# Interface edits in an antibody Fv modelled against a transposon-transfer assisting protein

The starting design was an antibody Fv placed against a largely helical surface of the transposon-transfer assisting protein from Oscillospiraceae. All structures and binding effects described here were computed, not measured.

Target sequence: MNFNHEELMLMMLYNTGTRLGLVQELRLMQCYLMPDETALRELSENVIDKLKLLTDEQFAEIEFPMD

Starting design: VH: QVQLQQSGPRLVRPSQTLSLTCAISGDSISSSVTLWSWIRQSPSRGLEWLGRTYYLLSWVNDYAVSVKSRITVNPDTSRNQFTLQLNSVTPEDTALYYCARTKNPRTQFDIWGQGTLVTVSS VL: QSALTQPASVSGSPGQSITISCTGTSSDVGYFNDVSWYQQHPDKAPKVLLYEVNKRPSGVSSRFSGSKSGNTASLTISGLQAEDQADYHCSSLARLRRPVFGGGTKLTVL

This is the structural model for those sequences.
């Protein structure tokens, strides 16, 4: 499963340490988006869709870029 | 060296809008997923995070529930600064206000402004 | 109301060790490893002492250490010195990774 740069940055920002925890946080974040924040809504939906296709083990192996 | 320099009025009357500015040097406000926050401190409430702004494909705002109806945090990329606007203030909003940075993936506030004491009174 | 509970004050004598607690819910403290501690001297901005429970930034003395058990994080200051007299704040992340703070602890060095 490939995540682009912006997807990885969003995942790092909301990461809770588990795949399902991250999905839950992104869904909650979507409830606070303004109507004109469509780019972030779409980005988060793409991330959620990809996370649903992973196992927890595959999620744990994702390497996030560090500064 | 990254530095945050605050400015703004120190006295605000009840029902008016509190406005503060945080100027950034040594870093860019549009650095990807760098979080720019406002935090206030009062003797009765301690430190209280108010909200943040960050850039990820577009500018995103995230506000504490307690102030969400009254707060706006605005980035200004041309001046490399961000502002706090808090509407309809009361004496309970009297506090020492700080701006602060969090650099994702770290979660601590690693750089703080010098603080601005804002008094709300008639 | 502070989301995290700290004792209002703690005191110790030079050379002793003291511990400051910070207690929240499992989703604020026990679930996440994003606990930070800040030292604040009078009329100064807070300064990071510890992050990620027990990590020290460059330039912070090894006399400062941190731990977490259950819903309680702890800051321990060993070899207490007069300049340690300050306010100490804990912080963690709540839902949406929004920062929350403890009420602060005033440390007096006798």
């Amino acid at each position: 499963m490939n995540f682009n740069h912006e997807e990885l940055m969003l995942m790092m920002l909301y990461n809770t340490g588990t795949r399902l925890g991250l999905v839950q946080e992104l869904r909650l974040m979507q409830c606070y988006l303004m109507p004109d924040e469509t780019a972030l809504r779409e980005l988060s939906e793409n991330v959620i869709d990809k996370l649903k296709l992973l196992t927890d083990e595959q999620f744990a192996e994702i390497e996030f870029p560090m500064d | 060296q990254v530095q945050l320099q605050q400015s703004g009025p120190r006295l605000v009357r009840p029902s008016q809008t509190l406005s503060l500015t945080c100027a950034i040097s040594g870093d860019s406000i549009s650095s990807s997923v760098t979080l720019w926050s406002w935090i206030r401190q009062s003797p009765s409430r301690g430190l209280e995070w108010l909200g943040r702004t960050y850039y990820l494909l577009s500018w995103v705002n995230d506000y504490a529930v307690s102030v969400k109806s009254r707060i706006t945090v605005n980035p200004d990329t041309s001046r490399n600064q961000f502002t706090l606007q808090l509407n309809s203030v009361t004496p309970e909003d009297t506090a020492l206000y700080y701006c602060a940075r969090t650099k994702n993936p770290r979660t601590q506030f690693d750089i703080w402004g010098q603080g601005t004491l804002v008094t709300v009174s008639s | 109301q502070s989301a995290l509970t700290q004792p209002a004050s703690v005191s110790g004598s030079p050379g002793q060790s003291i511990t400051i607690s910070c207690t929240g819910t499992s989703s604020d403290v026990g679930y996440f490893n994003d606990v930070s501690w800040y030292q604040q001297h009078p009329d100064k901005a807070p300064k990071v002492l510890l992050y990620e429970v027990n990590k020290r930034p460059s330039g912070v003395s090894s006399r400062f250490s941190g731990s977490k058990s259950g819903n309680t994080a702890s800051l321990t200051i060993s070899g207490l010195q007069a300049e340690d007299q300050a306010d100490y704040h804990c912080s963690s992340l709540a839902r949406l990774r929004r920062p929350v703070f403890g009420g602060g602890t005033k440390l007096t060095v006798l």

Residues are numbered sequentially along each chain. Heavy-chain Val33, Leu35, Tyr54, Asn104 and Pro105 together covered target Met9, Met12, Leu13 and Met66, while heavy-chain Leu56, Leu57 and Val60 lay against target Glu6, Leu10, Leu40 and Leu43. In CDR-L3, light-chain Arg95 formed a salt bridge with target Glu25, Leu96 rested on a nonpolar patch, and Arg97 hydrogen-bonded to the backbone of target Leu13 and Asn15. Each design was compared with the parent sequence, meaning the best obtained up to that point.

## 1. Light-chain L96K

Light-chain L96K was predicted to impair binding severely. The leucine had packed against target Leu28, Met29 and Tyr32, with a backbone hydrogen bond to Glu25. No reliable pose emerged with lysine, plausibly because its charge was costly to bury in that patch.

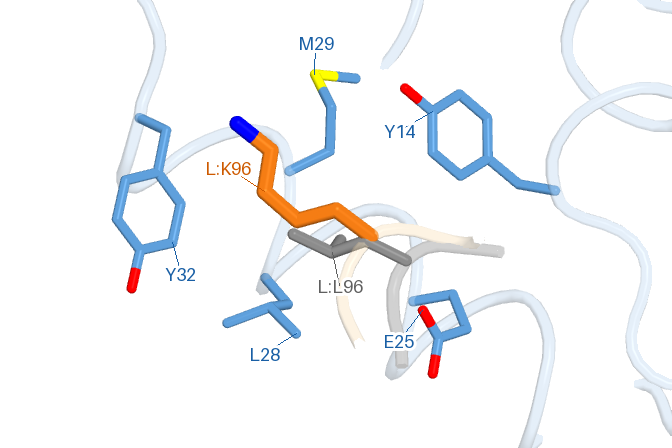
Light-chain L96K, with the old side chain in gray, the new in orange, and target residues including Leu28, Met29 and Tyr32 in blue. Throughout, dashed lines are the polar contacts of just the one model drawn; the text follows the consensus of the predictions, so the two can differ.

## 2. Light-chain L96F

The predicted effect of light-chain L96F was strongly unfavorable. Phenylalanine kept the position nonpolar, yet the Fv could not be placed with confidence. The patch around target Leu28 and Met29 may have selected for shape too, accommodating a branched chain better than a broad ring.

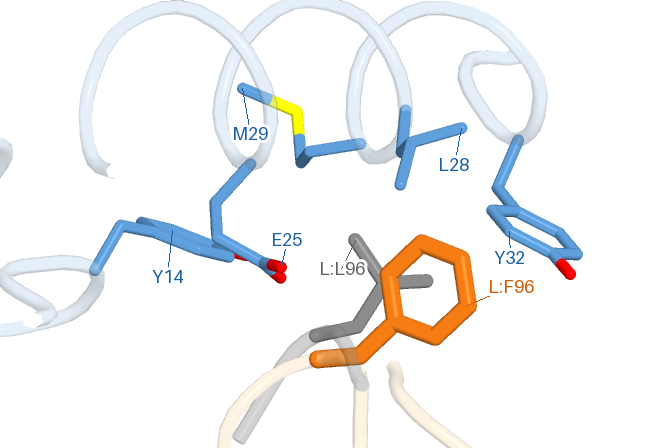
Light-chain L96F beside target Tyr14, Leu28, Met29 and Tyr32.

## 3. Heavy-chain L57S and P105L, light-chain L96F

Heavy-chain L57S and P105L with light-chain L96F greatly weakened modelled binding. Heavy-chain Leu57 had contacted target Glu6 and Leu43, and Pro105 had met target Met12 and Met66, but the new pose was uncertain. Since L96F had been damaging alone, the heavy-chain edits could not be judged separately.

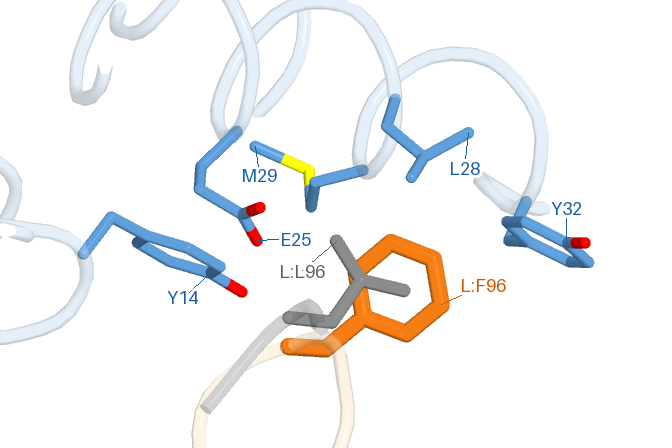
Light-chain L96F in the combined design, near target Leu28, Met29 and Tyr32.

## 4. Heavy-chain S32T and K103V, light-chain Y31P and R95I

Heavy-chain S32T and K103V with light-chain Y31P and R95I were expected to weaken the complex. The original heavy-chain residues had only grazed target Met9 and Asp67, whereas light-chain Tyr31 had packed against target Thr16 and Arg95 had paired with target Glu25. Removing that charge pair was one possible cause, although the edits were not separated and gave no dependable pose.

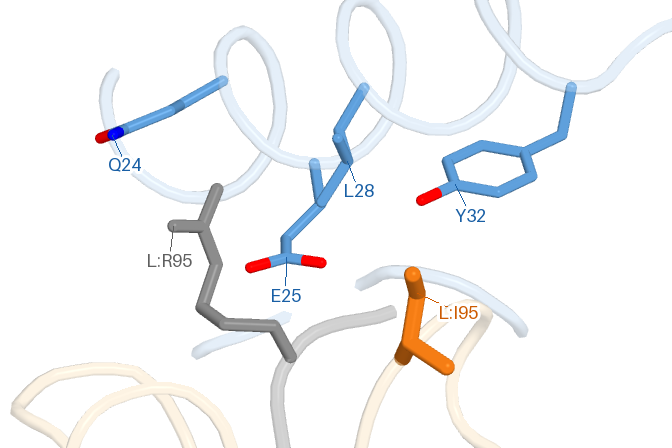
Light-chain R95I with target Gln24, Glu25, Leu28 and Tyr32.

## 5. Heavy-chain V60I, N61H and P105I

Together, heavy-chain V60I, N61H and P105I had this effect: they raised predicted affinity. In CDR-H2, Ile60 stayed against target Leu40, and His61 still only brushed target Glu37. In CDR-H3, Ile105 kept target Met12 and exchanged Met66 for Leu13, while heavy-chain Asn104 left target Met12. Larger aliphatic side chains may have covered the nonpolar surface more fully, but no single edit could be credited. This design became the parent sequence.

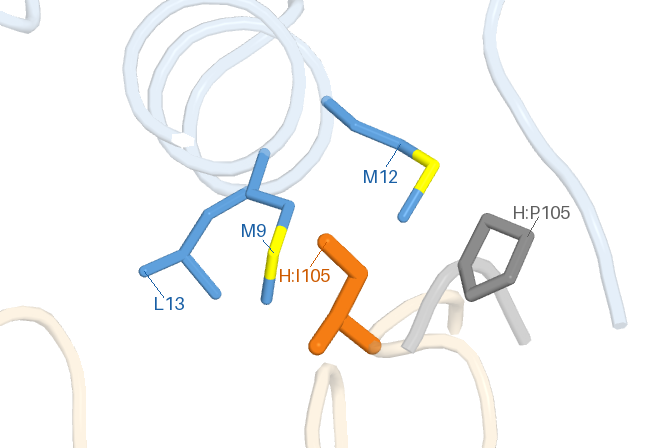
Heavy-chain P105I near target Met9, Met12 and Leu13, with the old binder superposed on the new pose.

## 6. Heavy-chain W59K

If heavy-chain W59K were made, binding would be expected to suffer. The CDR-H2 tryptophan had lain at the fringe of target Glu37. Despite its complementary charge, lysine found no lasting contact, and heavy-chain Asn104 lost its packing against target Asp67. A nearby acid was evidently no guarantee of a salt bridge.

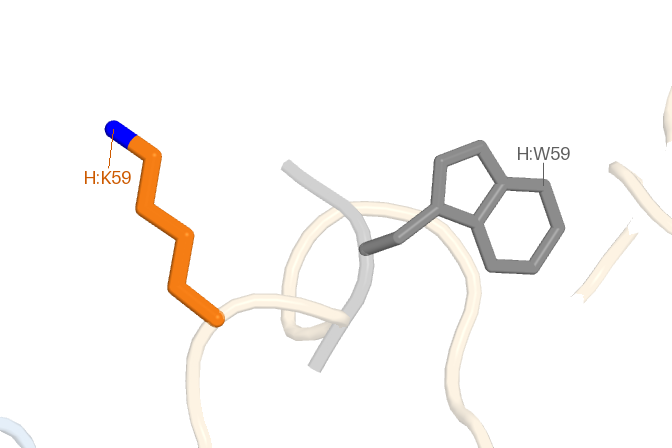
Heavy-chain W59K, with the old binder superposed on the new pose and no target residue near enough to draw.

## 7. Heavy-chain W59H

Heavy-chain W59H was predicted to improve binding substantially. Like tryptophan, histidine scarcely reached target Glu37, but contacts appeared elsewhere. Heavy-chain Val33 met target Leu13, heavy-chain Leu56 met target Leu40, and heavy-chain His61 gained a backbone hydrogen bond to target Glu37. The benefit therefore seemed indirect, with the smaller ring perhaps letting the loops settle closer. The edit was carried forward.

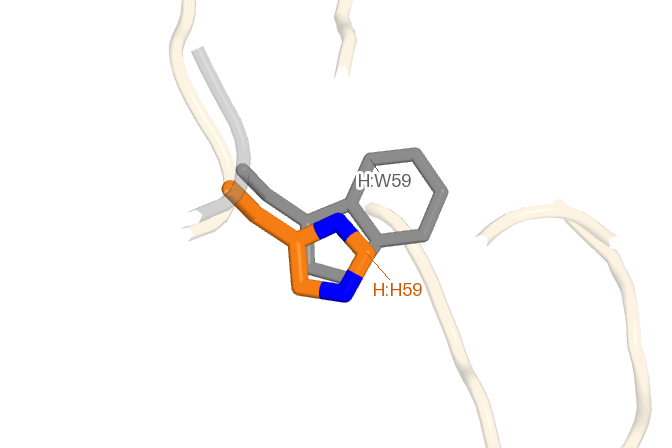
Heavy-chain W59H, with no target residue near enough to draw.

## 8. Light-chain R95N

The computed effect of light-chain R95N was strongly unfavorable. Arginine had bridged to target Glu25 and lain against Leu28, whereas the short, neutral asparagine yielded no trustworthy pose. As with the design containing R95I, the result suggested a need for both reach and positive charge.

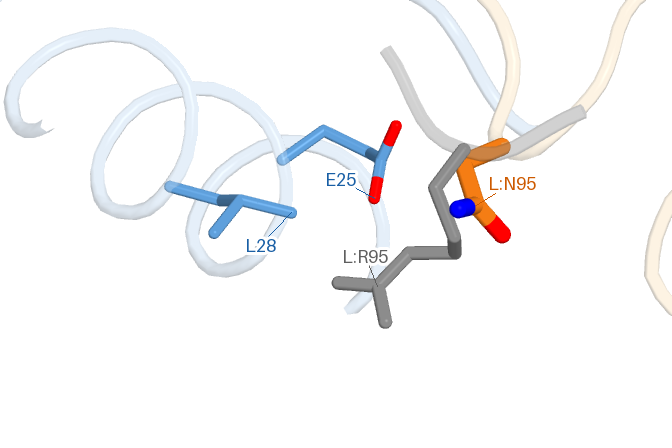
Light-chain R95N near target Glu25 and Leu28, with the variant superposed on the earlier pose.

## 9. Light-chain L96S

Light-chain L96S sharply weakened predicted binding. In the parent sequence, leucine contacted target Tyr14, Glu25, Leu28, Met29 and Tyr32. Serine left the placement unresolved, presumably because it was too small and polar to replace that packing.

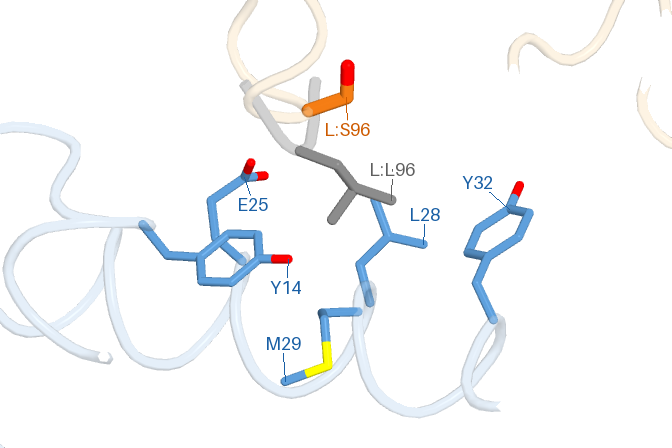
Light-chain L96S near target Tyr14, Leu28, Met29 and Tyr32, with the variant superposed on the earlier pose.

## 10. Heavy-chain V33I, Y54R and I60N, light-chain R98K

Heavy-chain V33I, Y54R and I60N with light-chain R98K were expected to weaken the complex greatly. The pose shifted, and heavy-chain Ile33 traded target Leu13 for Pro65, Met66 and Asp67. Heavy-chain Arg54 lost the tyrosine's packing against target Leu13 and hydrogen bond to Tyr14, heavy-chain Asn60 lost target Leu40, and light-chain Lys98 lost target Tyr32. Polar replacements over the target's leucines may have cost more than new contacts elsewhere in CDR-H2 returned.

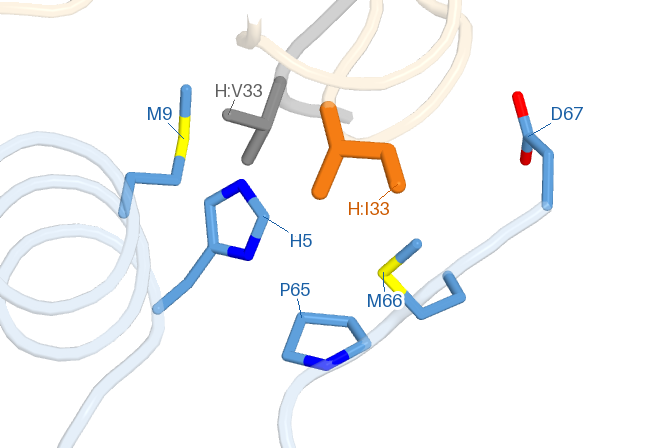
Heavy-chain V33I near target Met9, Pro65, Met66 and Asp67, with the old binder superposed on the new pose.

## 11. Heavy-chain L56D, I60M and N104T

Together, heavy-chain L56D, I60M and N104T had this effect: they lowered predicted affinity markedly. Heavy-chain Leu56 had sat among target Glu6, Leu10, Leu40 and Leu43, but aspartate instead hydrogen-bonded to target His5 and touched Met9. Heavy-chain Met60 reached target Tyr14, Met29 and Leu40, position 104 remained free, and heavy-chain Tyr54 lost its hydrogen bond. Abandoning the leucine cluster was a likely contributor.

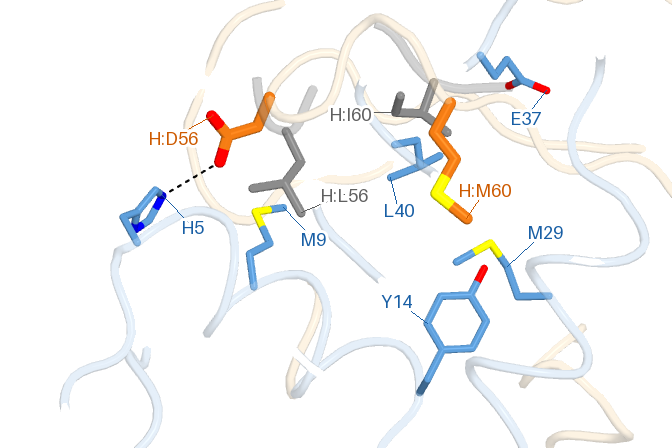
Heavy-chain L56D and I60M near target His5, Met9, Tyr14, Met29 and Leu40, with the old binder superposed on the new pose.

## 12. Heavy-chain S32Y, L56M and N104G

If heavy-chain S32Y, L56M and N104G were made, binding would be expected to suffer badly. The new tyrosine packed against target Met9, and the methionine kept target Leu10, Leu40 and Leu43 while exchanging Glu6 for Met9. Glycine, like the asparagine before it, made no persistent contact. These modest changes did not explain so large a decline.

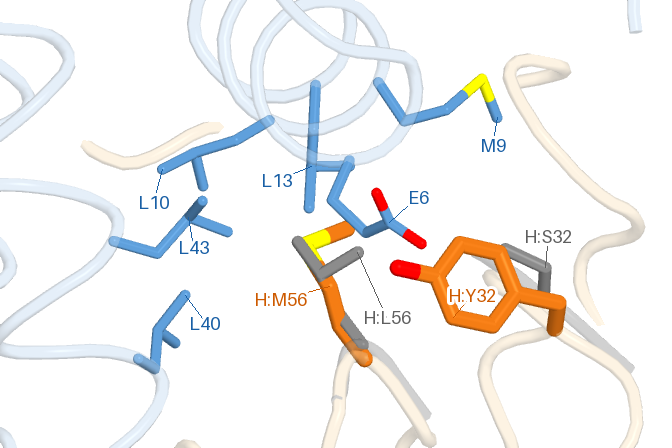
Heavy-chain L56M and S32Y with target Met9, Leu10, Leu40 and Leu43.

## 13. Heavy-chain L56V, I60L and I105R, light-chain L96I

Heavy-chain L56V, I60L and I105R with light-chain L96I were predicted to impair binding severely. In a shifted pose, light-chain Ile96 retained most of leucine's contacts and heavy-chain Leu60 stayed on target Leu40. However, heavy-chain Val56 no longer reached target Leu10, Leu40 or Leu43, and heavy-chain Arg105 lost target Met12. Reduced nonpolar packing offered an explanation, although no edit was isolated.

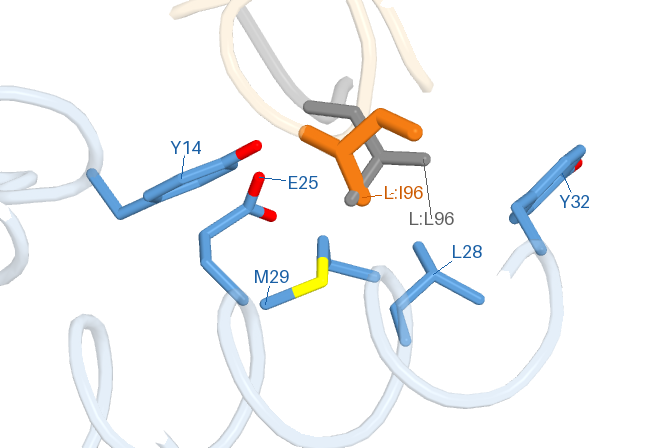
Light-chain L96I beside target Glu25, Leu28, Met29 and Tyr32.

## 14. Heavy-chain I29S, S32Y, T34I and I105P

The predicted effect of heavy-chain I29S, S32Y, T34I and I105P was favorable. Where serine had skimmed target Met9, the CDR-H1 tyrosine packed against target Met9, Met12, Pro65, Met66 and Asp67 and hydrogen-bonded to the backbone of the last two. Heavy-chain positions 29 and 34 still lacked stable contacts, and the restored Pro105 kept target Met12 and Met66.

Tyrosine's ring and hydroxyl seemed suited to this mixture of methionines and exposed backbone. Yet it had reached only target Met9 in design 12, so its contribution probably depended on the accompanying residues. All four edits entered the parent sequence.

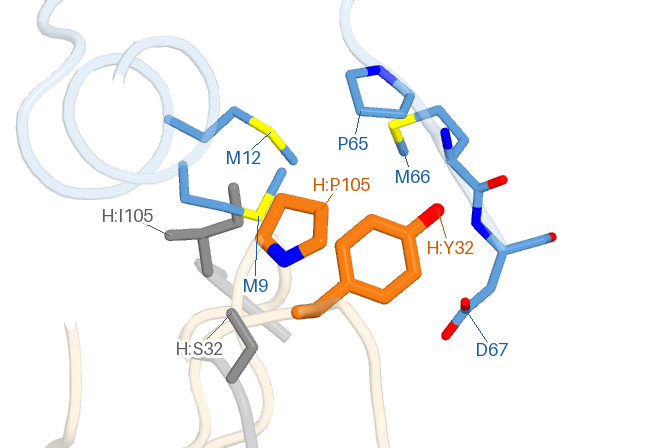
Heavy-chain S32Y and I105P near target Met9, Met12, Pro65, Met66 and Asp67, with the old binder superposed on the new pose.

## 15. Heavy-chain N104Y

Heavy-chain N104Y greatly weakened modelled binding. The CDR-H3 asparagine had rested on target Leu13. Tyrosine kept that contact and added packing against target Met12 and a hydrogen bond to the Leu13 backbone. The contacts thus did not account for the outcome, and the edit was not retained.

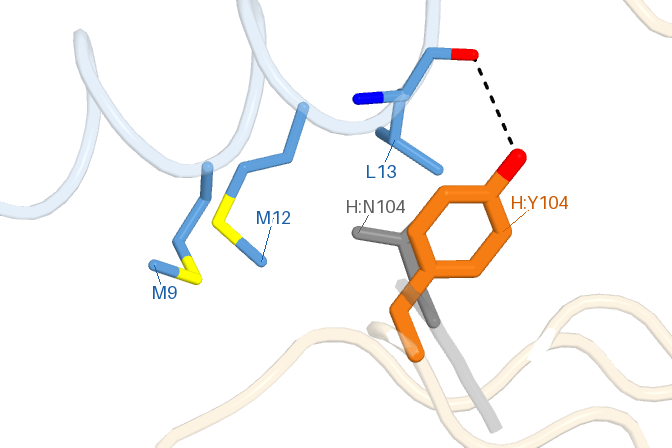
Heavy-chain N104Y with target Met9, Met12 and Leu13.

## The resulting design and the target's preferences

Design 14 was the best overall, with a confidently modelled interface and far better predicted binding than the start. It carried heavy-chain I29S, S32Y, T34I, W59H, V60I and N61H and an unchanged light chain.

Final design: VH: QVQLQQSGPRLVRPSQTLSLTCAISGDSSSSYVILWSWIRQSPSRGLEWLGRTYYLLSHIHDYAVSVKSRITVNPDTSRNQFTLQLNSVTPEDTALYYCARTKNPRTQFDIWGQGTLVTVSS VL: QSALTQPASVSGSPGQSITISCTGTSSDVGYFNDVSWYQQHPDKAPKVLLYEVNKRPSGVSSRFSGSKSGNTASLTISGLQAEDQADYHCSSLARLRRPVFGGGTKLTVL

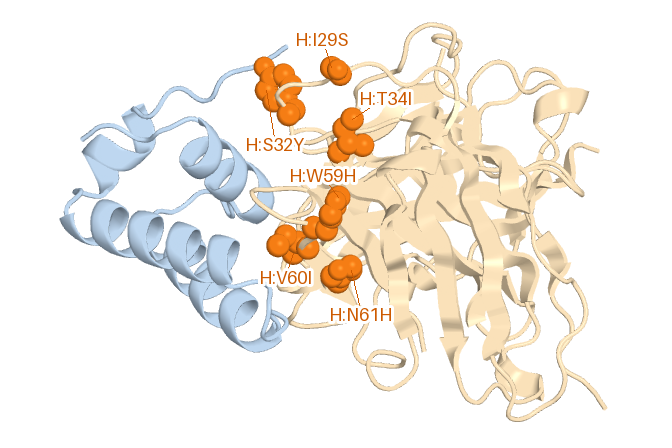
The whole final complex, with the target in pale blue, the binder in pale orange, and side chains that differ from the start as orange spheres.

The predictions favored nonpolar coverage of the target's helices, supported by specific polar contacts. On the light chain, this meant leucine at 96 against target Leu28, Met29 and Tyr32, and a long, positive arginine at 95 opposite target Glu25. Light-chain Arg97 bonded to the target backbone but was never varied.

On the heavy chain, the favored designs placed aliphatic Leu56, Leu57 and Ile60 over target Leu10, Leu40 and Leu43. Heavy-chain Tyr54 lay beside target Leu13 and Tyr14, while heavy-chain Tyr32 and a nonpolar residue at 105 covered target Met12 and Met66. These preferences came from combined edits, whereas histidine at the peripheral heavy-chain position 59 was supported on its own.

The predictions disfavored lysine, serine or phenylalanine at light-chain 96, loss of charge at light-chain 95, lysine at heavy-chain 59 and tyrosine at heavy-chain 104. Less certainly, they also disfavored charged or shortened side chains facing the target's leucines.